The target was the anti-sigma-factor antagonist from Jonesia, possibly a single domain of it.

Target sequence: MTQTHKLNSLSSCDEVSYHMHGRQAVIVLRGEIDIDIQSCFARVAEMLHPHTDDIVVDAEGVEFIDSSGIAVLGQIAHNHPGRVTLLNAPPTMLFILEVTQLIDVIRLESGHLTKYLDSAVPTHAE

Starting nanobody (VHH), numbered sequentially: QVQLQESGGGLVQAGGSLRLSCAASGSIISGGAVGWYRQAPGKQREFVAISGLRGNFYAGSVKGRFTISRDNAKNTVYLQMNSLEPEDTAVYYCNVIKDFNQYWGQGTQVTVSA

Computed backbone of the complex, before any changes:
């Protein structure tokens, strides 16, 4: 009953949005993902429940991300092994993921979020 | 200033192959994270492949068809593109990150005809 939460009223969280698309959790990151928005991003991560099958994180709009943002993404990947797809990550984000070894546990994709969701098939439950 | 220059683009029919090269004017390939991005007209630039410090990683749409490699002695990064499709048509850019600096090339056009 807590699979979806409304985030649009959090002014400090314009950089992070969350919604369910079927059984996929969709997190959209934009702007600067740093310590100032870490608590908002972490709260979104806590909304991900055991019934969430796949998580898509769209990073097309990310202009900057630091260790605090990467730590939240790492927590998500740890709690949802094999279920996280990172879409459209910029080069600096990919570099940090590589040096922290998170890139090994996250599936990388490119393309528009809508087209990815329309063409993607979850590996299990629909 | 260190510069990157892509080459090897061109026109190829679907199912064909191309090999892109990215030559650096300075010693930034060894110890750097290197990658390829592409941008089709009217679309956002998108990730293709990265050769990091520990391994190579690919976008799902090109995995199995494209191979990134590097020659540190020649300061050059390569992208071998096989089984090309019209949707691979784009300007391809190389990218290098080393010592907290980011470098982009000017791009090379790849056109895949049906």
């Amino acid at each position: 009953m807590t699979q979806t939460h409304k985030l649009n009223s959090l002014s400090s969280c314009d950089e992070v949005s969350y919604h369910m698309h079927g059984r996929q959790a969709v997190i959209v990151l934009r702007g600067e993902i740093d310590i100032d928005i870490q608590s908002c991003f972490a709260r979104v991560a806590e909304m991900l429940h055991p019934h969430t099958d796949d998580i898509v994180v769209d990073a097309e709009g990310v202009e900057f991300i630091d260790s605090s943002g990467i730590a939240v993404l790492g927590q998500i990947a740890h709690n949802h092994p094999g279920r996280v797809t990172l879409l459209n990550a910029p080069p600096t984000m990919l570099f940090i993921l590589e040096v922290t070894q998170l890139i090994d546990v996250i599936r990388l994709e490119s393309g528009h979020l809508t087209k990815y969701l329309d063409s993607a098939v979850p590996t299990h439950a629909e | 200033q260190v510069q990157l220059q892509e080459s090897g683009g061109g026109l190829v029919q679907a199912g064909g192959s191309l090999r892109l090269s990215c030559a650096a004017s300075g010693s930034i390939i060894s110890g750097g994270a290197v990658g390829w991005y592409r941008q089709a007209p009217g679309k956002q630039r998108e990730f293709v492949a990265i050769s990091g410090l520990r391994g190579n990683f690919y976008a799902g749409s090109v995995k199995g068809r494209f191979t990134i490699s590097r020659d540190n002695a020649k300061n050059t990064v390569y992208l071998q593109m096989n089984s090309l499709e019209p949707e691979d048509t784009a300007v391809y850019y190389c990218n290098v990150i080393k010592d907290f600096n980011q470098y982009w090339g000017q791009g090379t056009q790849v056109t895949v005809s049906a």

All structures and binding outcomes here were computed, not measured.

## Round 1: F57K

F57K, in the binder's CDR2, gave a large predicted loss. Phe57 had rested against Ile103 on a target helix, whereas the lysine variant had no reliable pose. A flexible, charged chain was probably a poor substitute for a flat ring against that hydrophobic side chain.

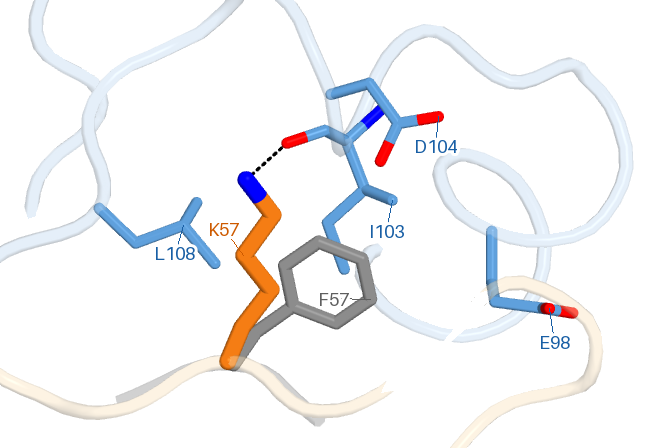
F57K near target Glu98, Ile103, Asp104 and Leu108, with the old side chain gray, the new one orange and the target's residues blue. Each close-up shows one of several predicted models, with close polar atoms joined by dashes; only those that persist from model to model count as bonds in the text.

## Round 2: F57Y

F57Y produced a predicted gain and became the running best. Tyr57 kept the contact with target Ile103, added one with Glu98 and hydrogen-bonded to Asp104. Keeping the ring while adding a hydroxyl seemed to suit a patch where hydrophobic and acidic residues met.

The surrounding loop adjusted too. Binder Leu53 reached target Phe95, and the backbone of binder Gly55 hydrogen-bonded to target Glu98. Binder Arg54 gave up its salt bridge with Glu98 and its hydrogen bond to that residue's backbone.

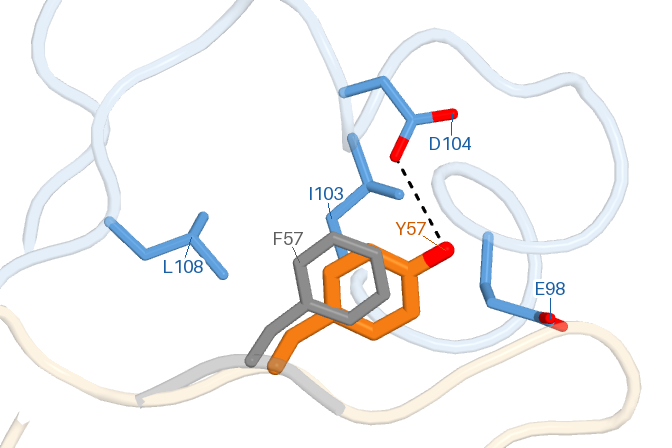
F57Y beside target Glu98, Ile103, Asp104 and Leu108.

## Round 3: R54L

A large predicted loss followed R54L, also in CDR2. Arg54 had lain against target Glu98 and Gln101, hydrogen-bonding to Glu98 through its own backbone. With leucine, no dependable pose emerged, suggesting that this polar, acidic spot suited a long cationic side chain better than a hydrophobic one.

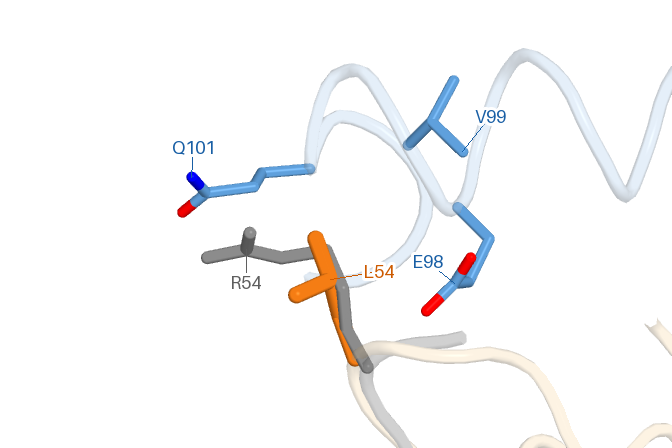
R54L laid onto the earlier design's pose, near target Glu98, Val99 and Gln101.

## Round 4: Y57V

Y57V came out as a large predicted loss. Tyr57 had spanned target Glu98, Ile103 and Asp104, and the valine variant could not be placed with confidence. Valine is short and has no hydroxyl, so it presumably could not cover the same surface.

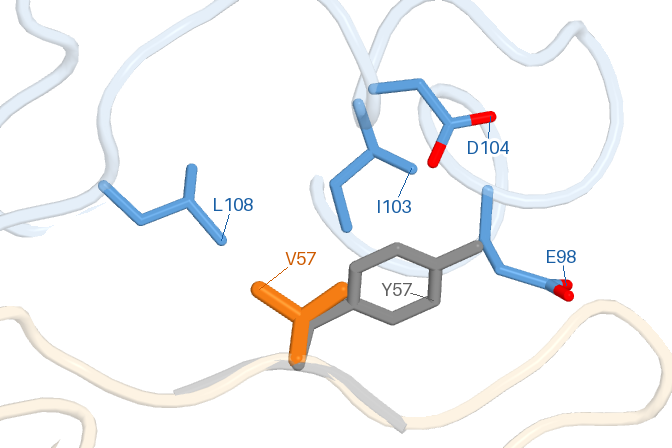
Y57V laid onto the earlier design's pose, near target Glu98, Ile103, Asp104 and Leu108.

## Round 5: G52H

With G52H in CDR2, the result was a large predicted loss. Gly52 had only grazed target Glu98, and histidine left the binding pose uncertain. There may have been no room for a side chain, or the loop may have needed a backbone shape that glycine adopts easily.

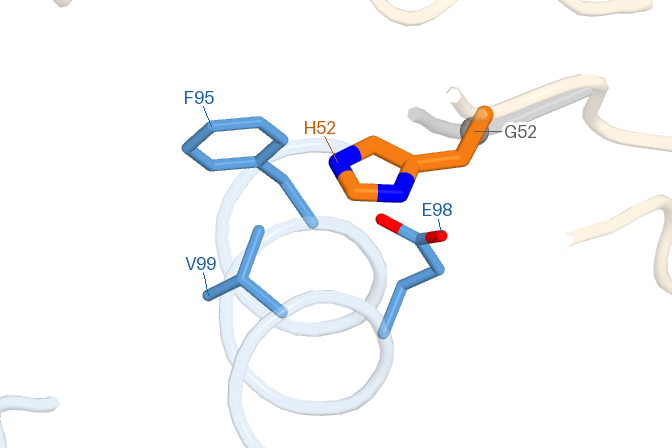
G52H laid onto the earlier design's pose, near target Phe95, Glu98 and Val99.

## Round 6: R54N

R54N led to a large predicted loss. Asn54 kept the backbone hydrogen bond and packing with target Glu98 and even added another hydrogen bond to it, but no longer touched Gln101. Those contacts hardly explained so big a drop, though arginine's reach or positive charge may have mattered.

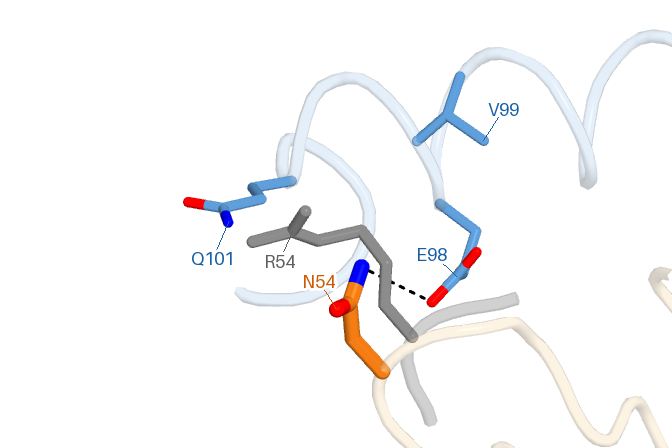
R54N beside target Glu98, Val99 and Gln101.

## Round 7: R54W

The change R54W brought a large predicted loss. Arginine's contacts with target Glu98 and Gln101 gave way to a complex with no trustworthy pose. Tryptophan is big but rigid and uncharged, so size alone apparently could not replace arginine.

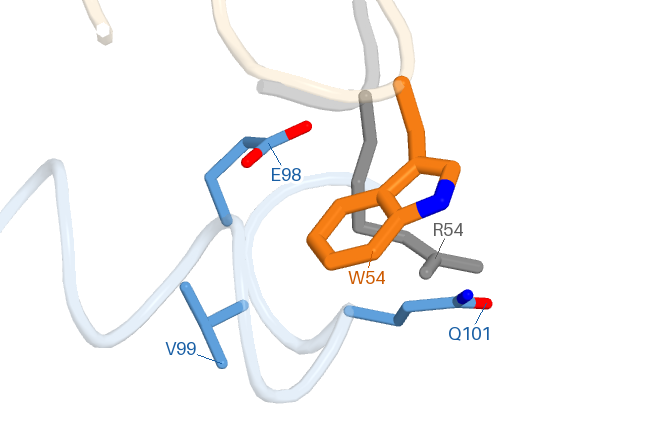
R54W beside target Glu98, Val99 and Gln101.

## Round 8: R54Q

For R54Q, the outcome was a large predicted loss. Glutamine is flexible and can donate hydrogen bonds, yet the variant found no convincing pose, where Arg54 had settled against target Glu98 and Gln101. Like the asparagine result, this suggested that a neutral polar group was not enough.

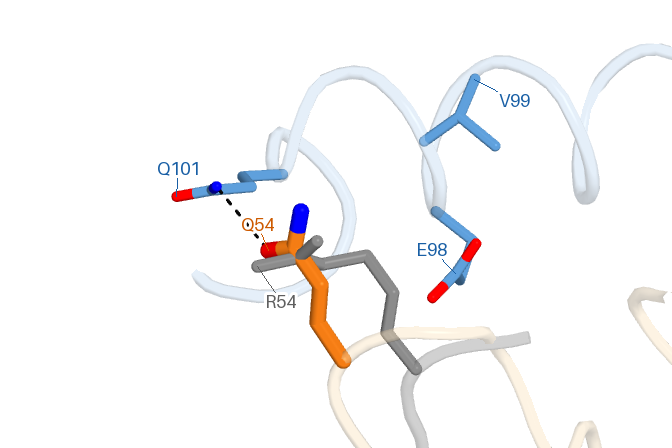
R54Q beside target Glu98, Val99 and Gln101.

## Round 9: Y57I

Y57I resulted in a large predicted loss. Tyr57 had touched target Glu98 and Ile103 and bonded to Asp104, while the isoleucine variant's placement was unreliable. Isoleucine could in principle pair with a hydrophobic residue like Ile103, so the ring's shape probably counted for more than hydrophobicity alone.

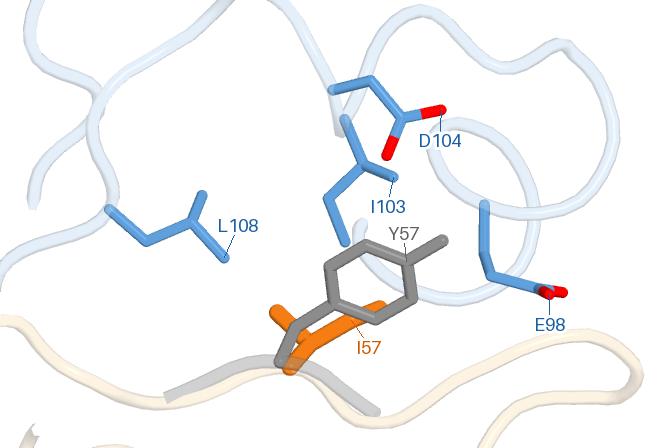
Y57I laid onto the earlier design's pose, near target Glu98, Ile103, Asp104 and Leu108.

## Round 10: I50F

I50F, in CDR2, delivered a predicted gain and joined F57Y in the running best. Ile50 had touched only target Leu94, whereas Phe50 reached Leu94, Phe95, Glu98 and Ile103. The broader ring likely filled space against this largely hydrophobic helical surface.

The binder's framework also engaged further. Its Tyr37 met target Pro90 and hydrogen-bonded to the backbone of Ala89, and its Phe47 backbone bonded to target Asn88. Binder Tyr57 lost its hydrogen bond to target Asp104, so the improvement did not require that bond.

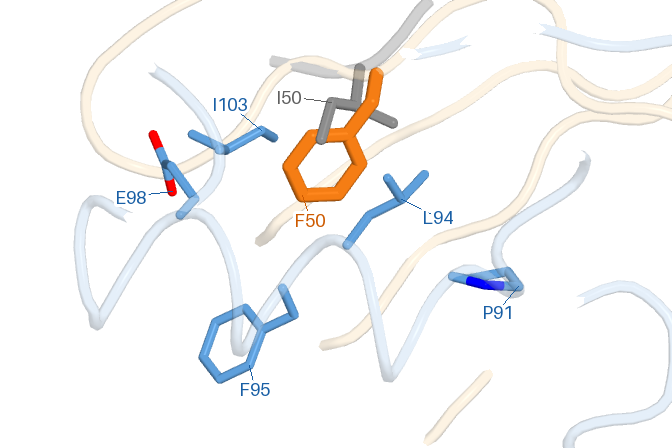
I50F beside target Pro91, Leu94, Phe95, Glu98 and Ile103.

## Round 11: A33S

A33S, in CDR1, made no appreciable predicted difference, and alanine was kept. Ala33 had sat against target Phe95, which serine only brushed. Binder Leu53 also lost touch with Phe95, and binder Ser61 lost a backbone hydrogen bond to target Glu109. A small polar residue seemed tolerable here without offering anything extra.

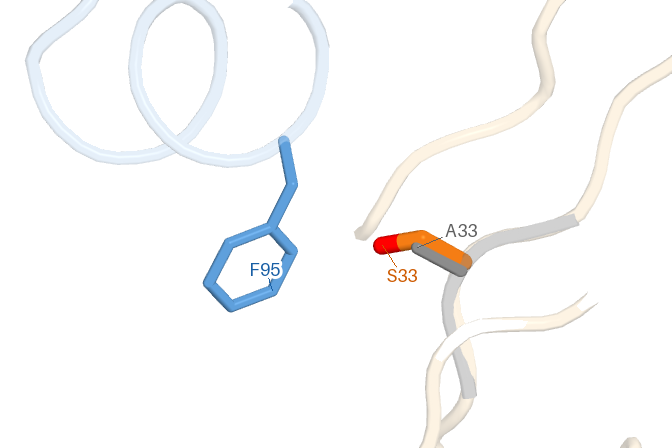
A33S beside target Phe95.

## Round 12: I97Y

In CDR3, I97Y caused a predicted loss. Ile97 had contacted target Pro91 and Thr92, while Tyr97 kept Thr92 but traded Pro91 for Phe95. Binder Phe50 lost its own contact with Phe95, and binder Ser61 lost its bond to target Glu109. The larger ring may have competed with Phe50 while leaving Pro91 less well covered.

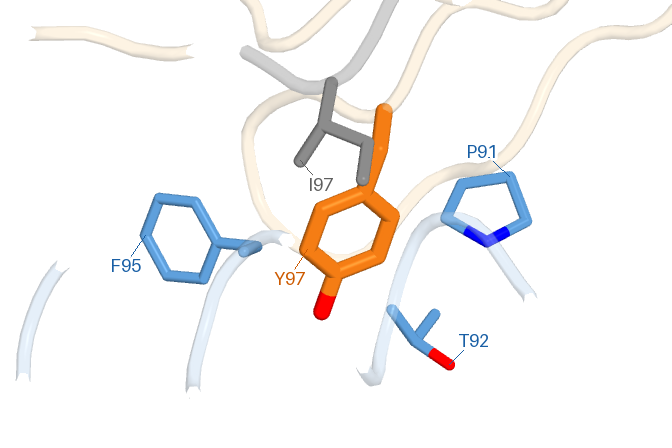
I97Y beside target Pro91, Thr92 and Phe95.

## Round 13: Y57N

Y57N registered a predicted loss. In the running best, Tyr57 lay across target Glu98, Ile103 and Leu108, and asparagine retained only the latter two. Hydrogen bonds from the backbones of binder Phe47, Gly55 and Ser61 to target Asn88, Glu98 and Glu109, respectively, also disappeared. The ring may have helped seat the wider interface.

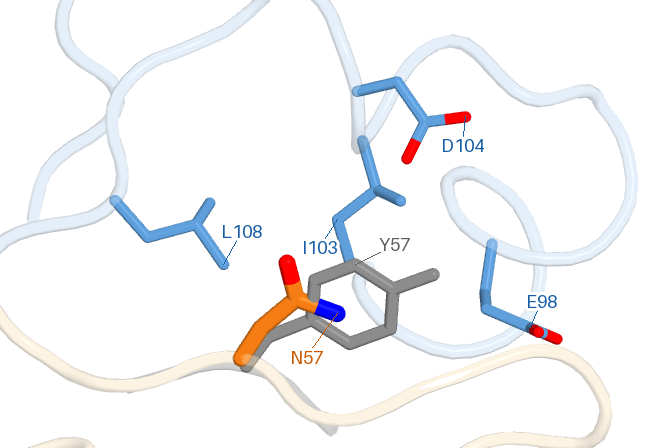
Y57N beside target Glu98, Ile103, Asp104 and Leu108.

## Round 14: F50L

A predicted loss came with F50L. Leu50 touched only target Glu98, giving up phenylalanine's contacts with Leu94, Phe95 and Ile103. Binder Ile97 picked up target Phe95, but the framework hydrogen bonds to target Asn88 and Ala89 vanished, as did binder Tyr57's contact with target Leu108. Both leucine and isoleucine thus appeared too small to span this patch.

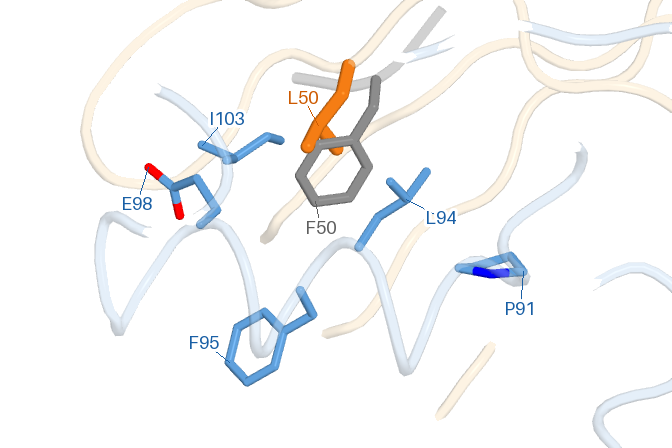
F50L beside target Pro91, Leu94, Phe95, Glu98 and Ile103.

## Round 15: I97L

I97L left the prediction essentially unchanged, so Ile97 stayed. Leucine covered target Pro91 and Thr92 just as isoleucine had, although binder Phe50 slipped off target Ile103 and binder Tyr57 off target Leu108. An aliphatic side chain of this size seemed sufficient with either branching pattern.

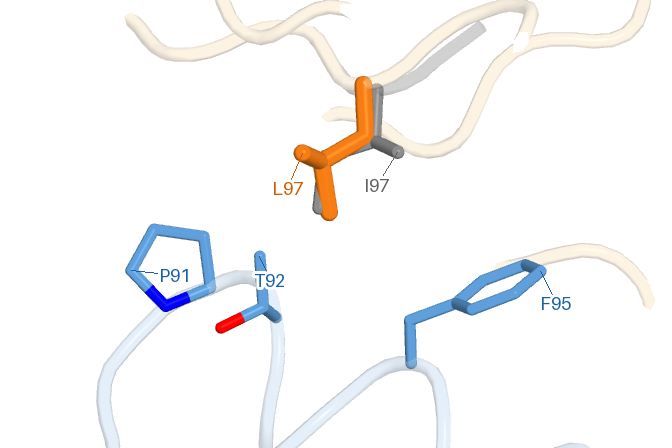
I97L beside target Pro91, Thr92 and Phe95.

## Round 16: G52V

The outcome of G52V was a large predicted loss. Gly52 had made only glancing contact with target Glu98, yet valine, like histidine, left no credible pose. That two such different side chains had the same effect pointed to tight space or backbone geometry as the likely constraint.

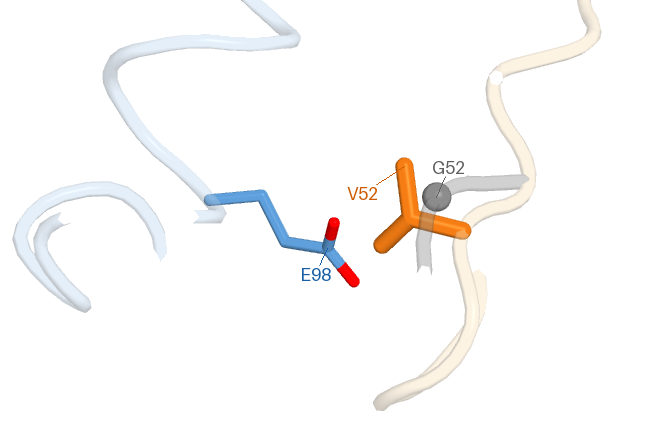
G52V laid onto the earlier design's pose, near target Glu98.

## Round 17: R54Y

R54Y showed a large predicted loss. Arg54 had packed against target Glu98 and hydrogen-bonded with it, including to its backbone. The tyrosine variant docked differently, with Tyr54 against target Ala45, Glu46, His49, Gln75, Ile76, Asn79 and His80, and hydrogen bonds to Glu46 and His80. This long list of contacts belonged to a less favored pose, and probably signaled that the original arrangement depended on arginine.

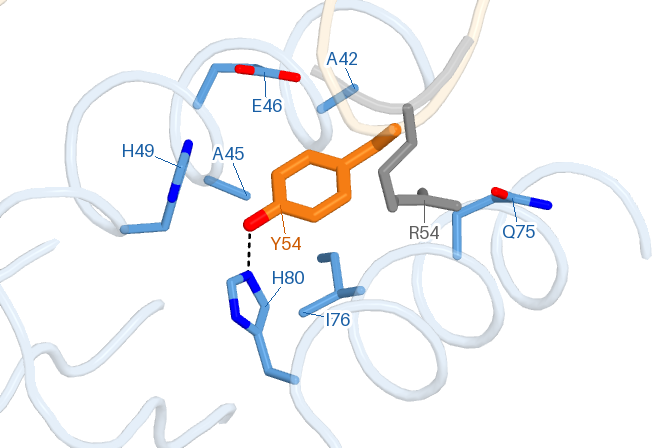
R54Y with the old binder laid onto the new pose, near target Glu46, His49, Gln75, Ile76 and His80.

## Round 18: Y57L

Y57L amounted to a large predicted loss. Leu57 held on to target Ile103 and Leu108 but lacked tyrosine's contact with Glu98. Binder Phe47 lost its bond to target Asn88, binder Phe50 left target Ile103, and binder Leu53 left target Phe95. This again suggested a need for a ring, although the contacts did not explain why leucine cost more than asparagine.

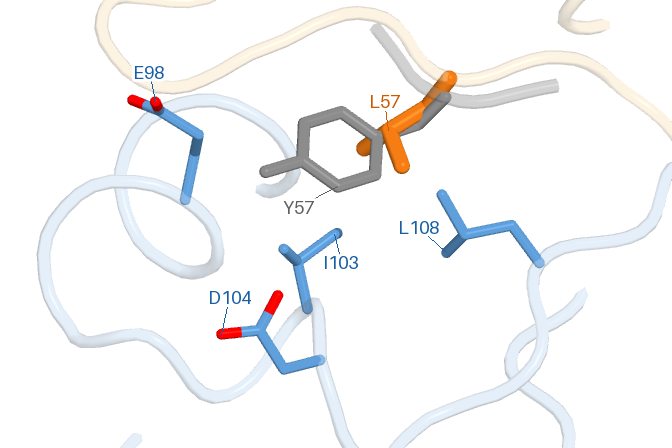
Y57L beside target Glu98, Ile103, Asp104 and Leu108.

## Round 19: G55L

G55L, in CDR2, yielded a predicted loss. The Gly55 backbone had hydrogen-bonded to target Glu98, whereas Leu55 merely skimmed Glu98 and Asp104. Binder Tyr57 regained its bond to target Asp104, but binder Arg54 lost its bond to the Glu98 backbone, binder Phe47 its bond to target Asn88, and binder Ala59 its contact with target Glu109. Leucine probably disturbed the loop's fit around Glu98.

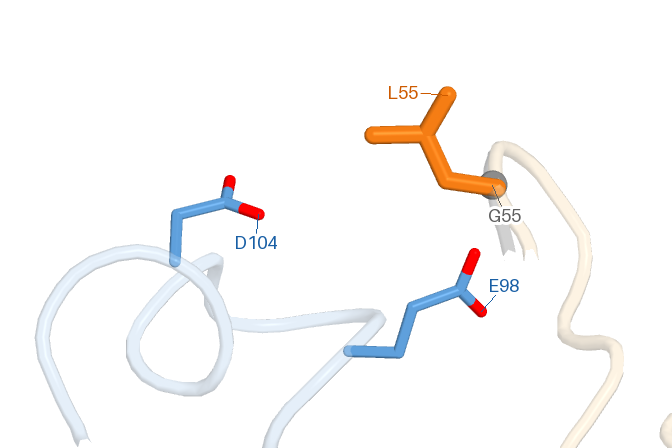
G55L beside target Glu98 and Asp104.

## The resulting design

The overall best carried F57Y and I50F. It showed a large predicted gain over the starting nanobody, with moderate confidence in the modelled interface.

Final sequence: QVQLQESGGGLVQAGGSLRLSCAASGSIISGGAVGWYRQAPGKQREFVAFSGLRGNYYAGSVKGRFTISRDNAKNTVYLQMNSLEPEDTAVYYCNVIKDFNQYWGQGTQVTVSA

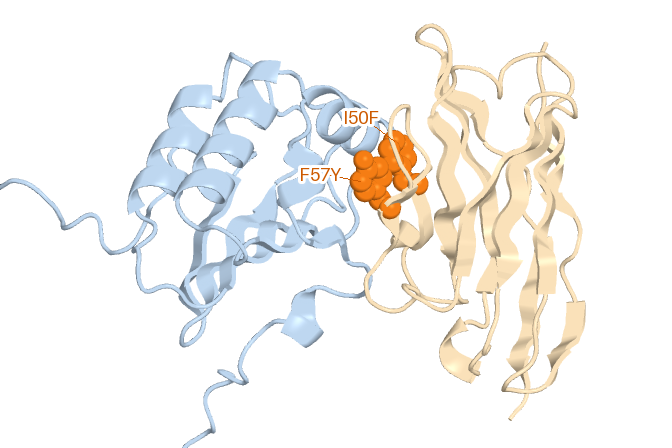
The whole final complex, with the target pale blue, the binder pale orange and the side chains changed by I50F and F57Y as orange spheres.

## What the predictions favored

The predictions favored two aromatic rings in CDR2. Phenylalanine at binder position 50 covered target Leu94, Phe95, Glu98 and Ile103, and tyrosine at 57 covered Glu98, Ile103 and Leu108. Every non-aromatic alternative tried at either position fared worse.

Around target Glu98, they favored keeping binder Arg54, Gly52 and Gly55, with the backbone of binder residues 53 to 55 supplying hydrogen bonds. Neutral replacements for the arginine, whether polar, aliphatic or aromatic, all brought large predicted losses, and the side chains tried in place of either glycine were also unfavorable.

Elsewhere, modest side chains sufficed: alanine or serine at binder position 33 by target Phe95, and isoleucine or leucine, rather than tyrosine, at 97 by target Pro91 and Thr92. Binder Tyr37, Asn95 and Trp104 also surrounded Pro91, while binder Phe47 and residues 59 to 61 met the target's Leu108–Glu109 strand, though none of these was varied. Overall, the predictions favored filling the hydrophobic patch with rings while preserving the arginine and glycines of the loop that held Glu98.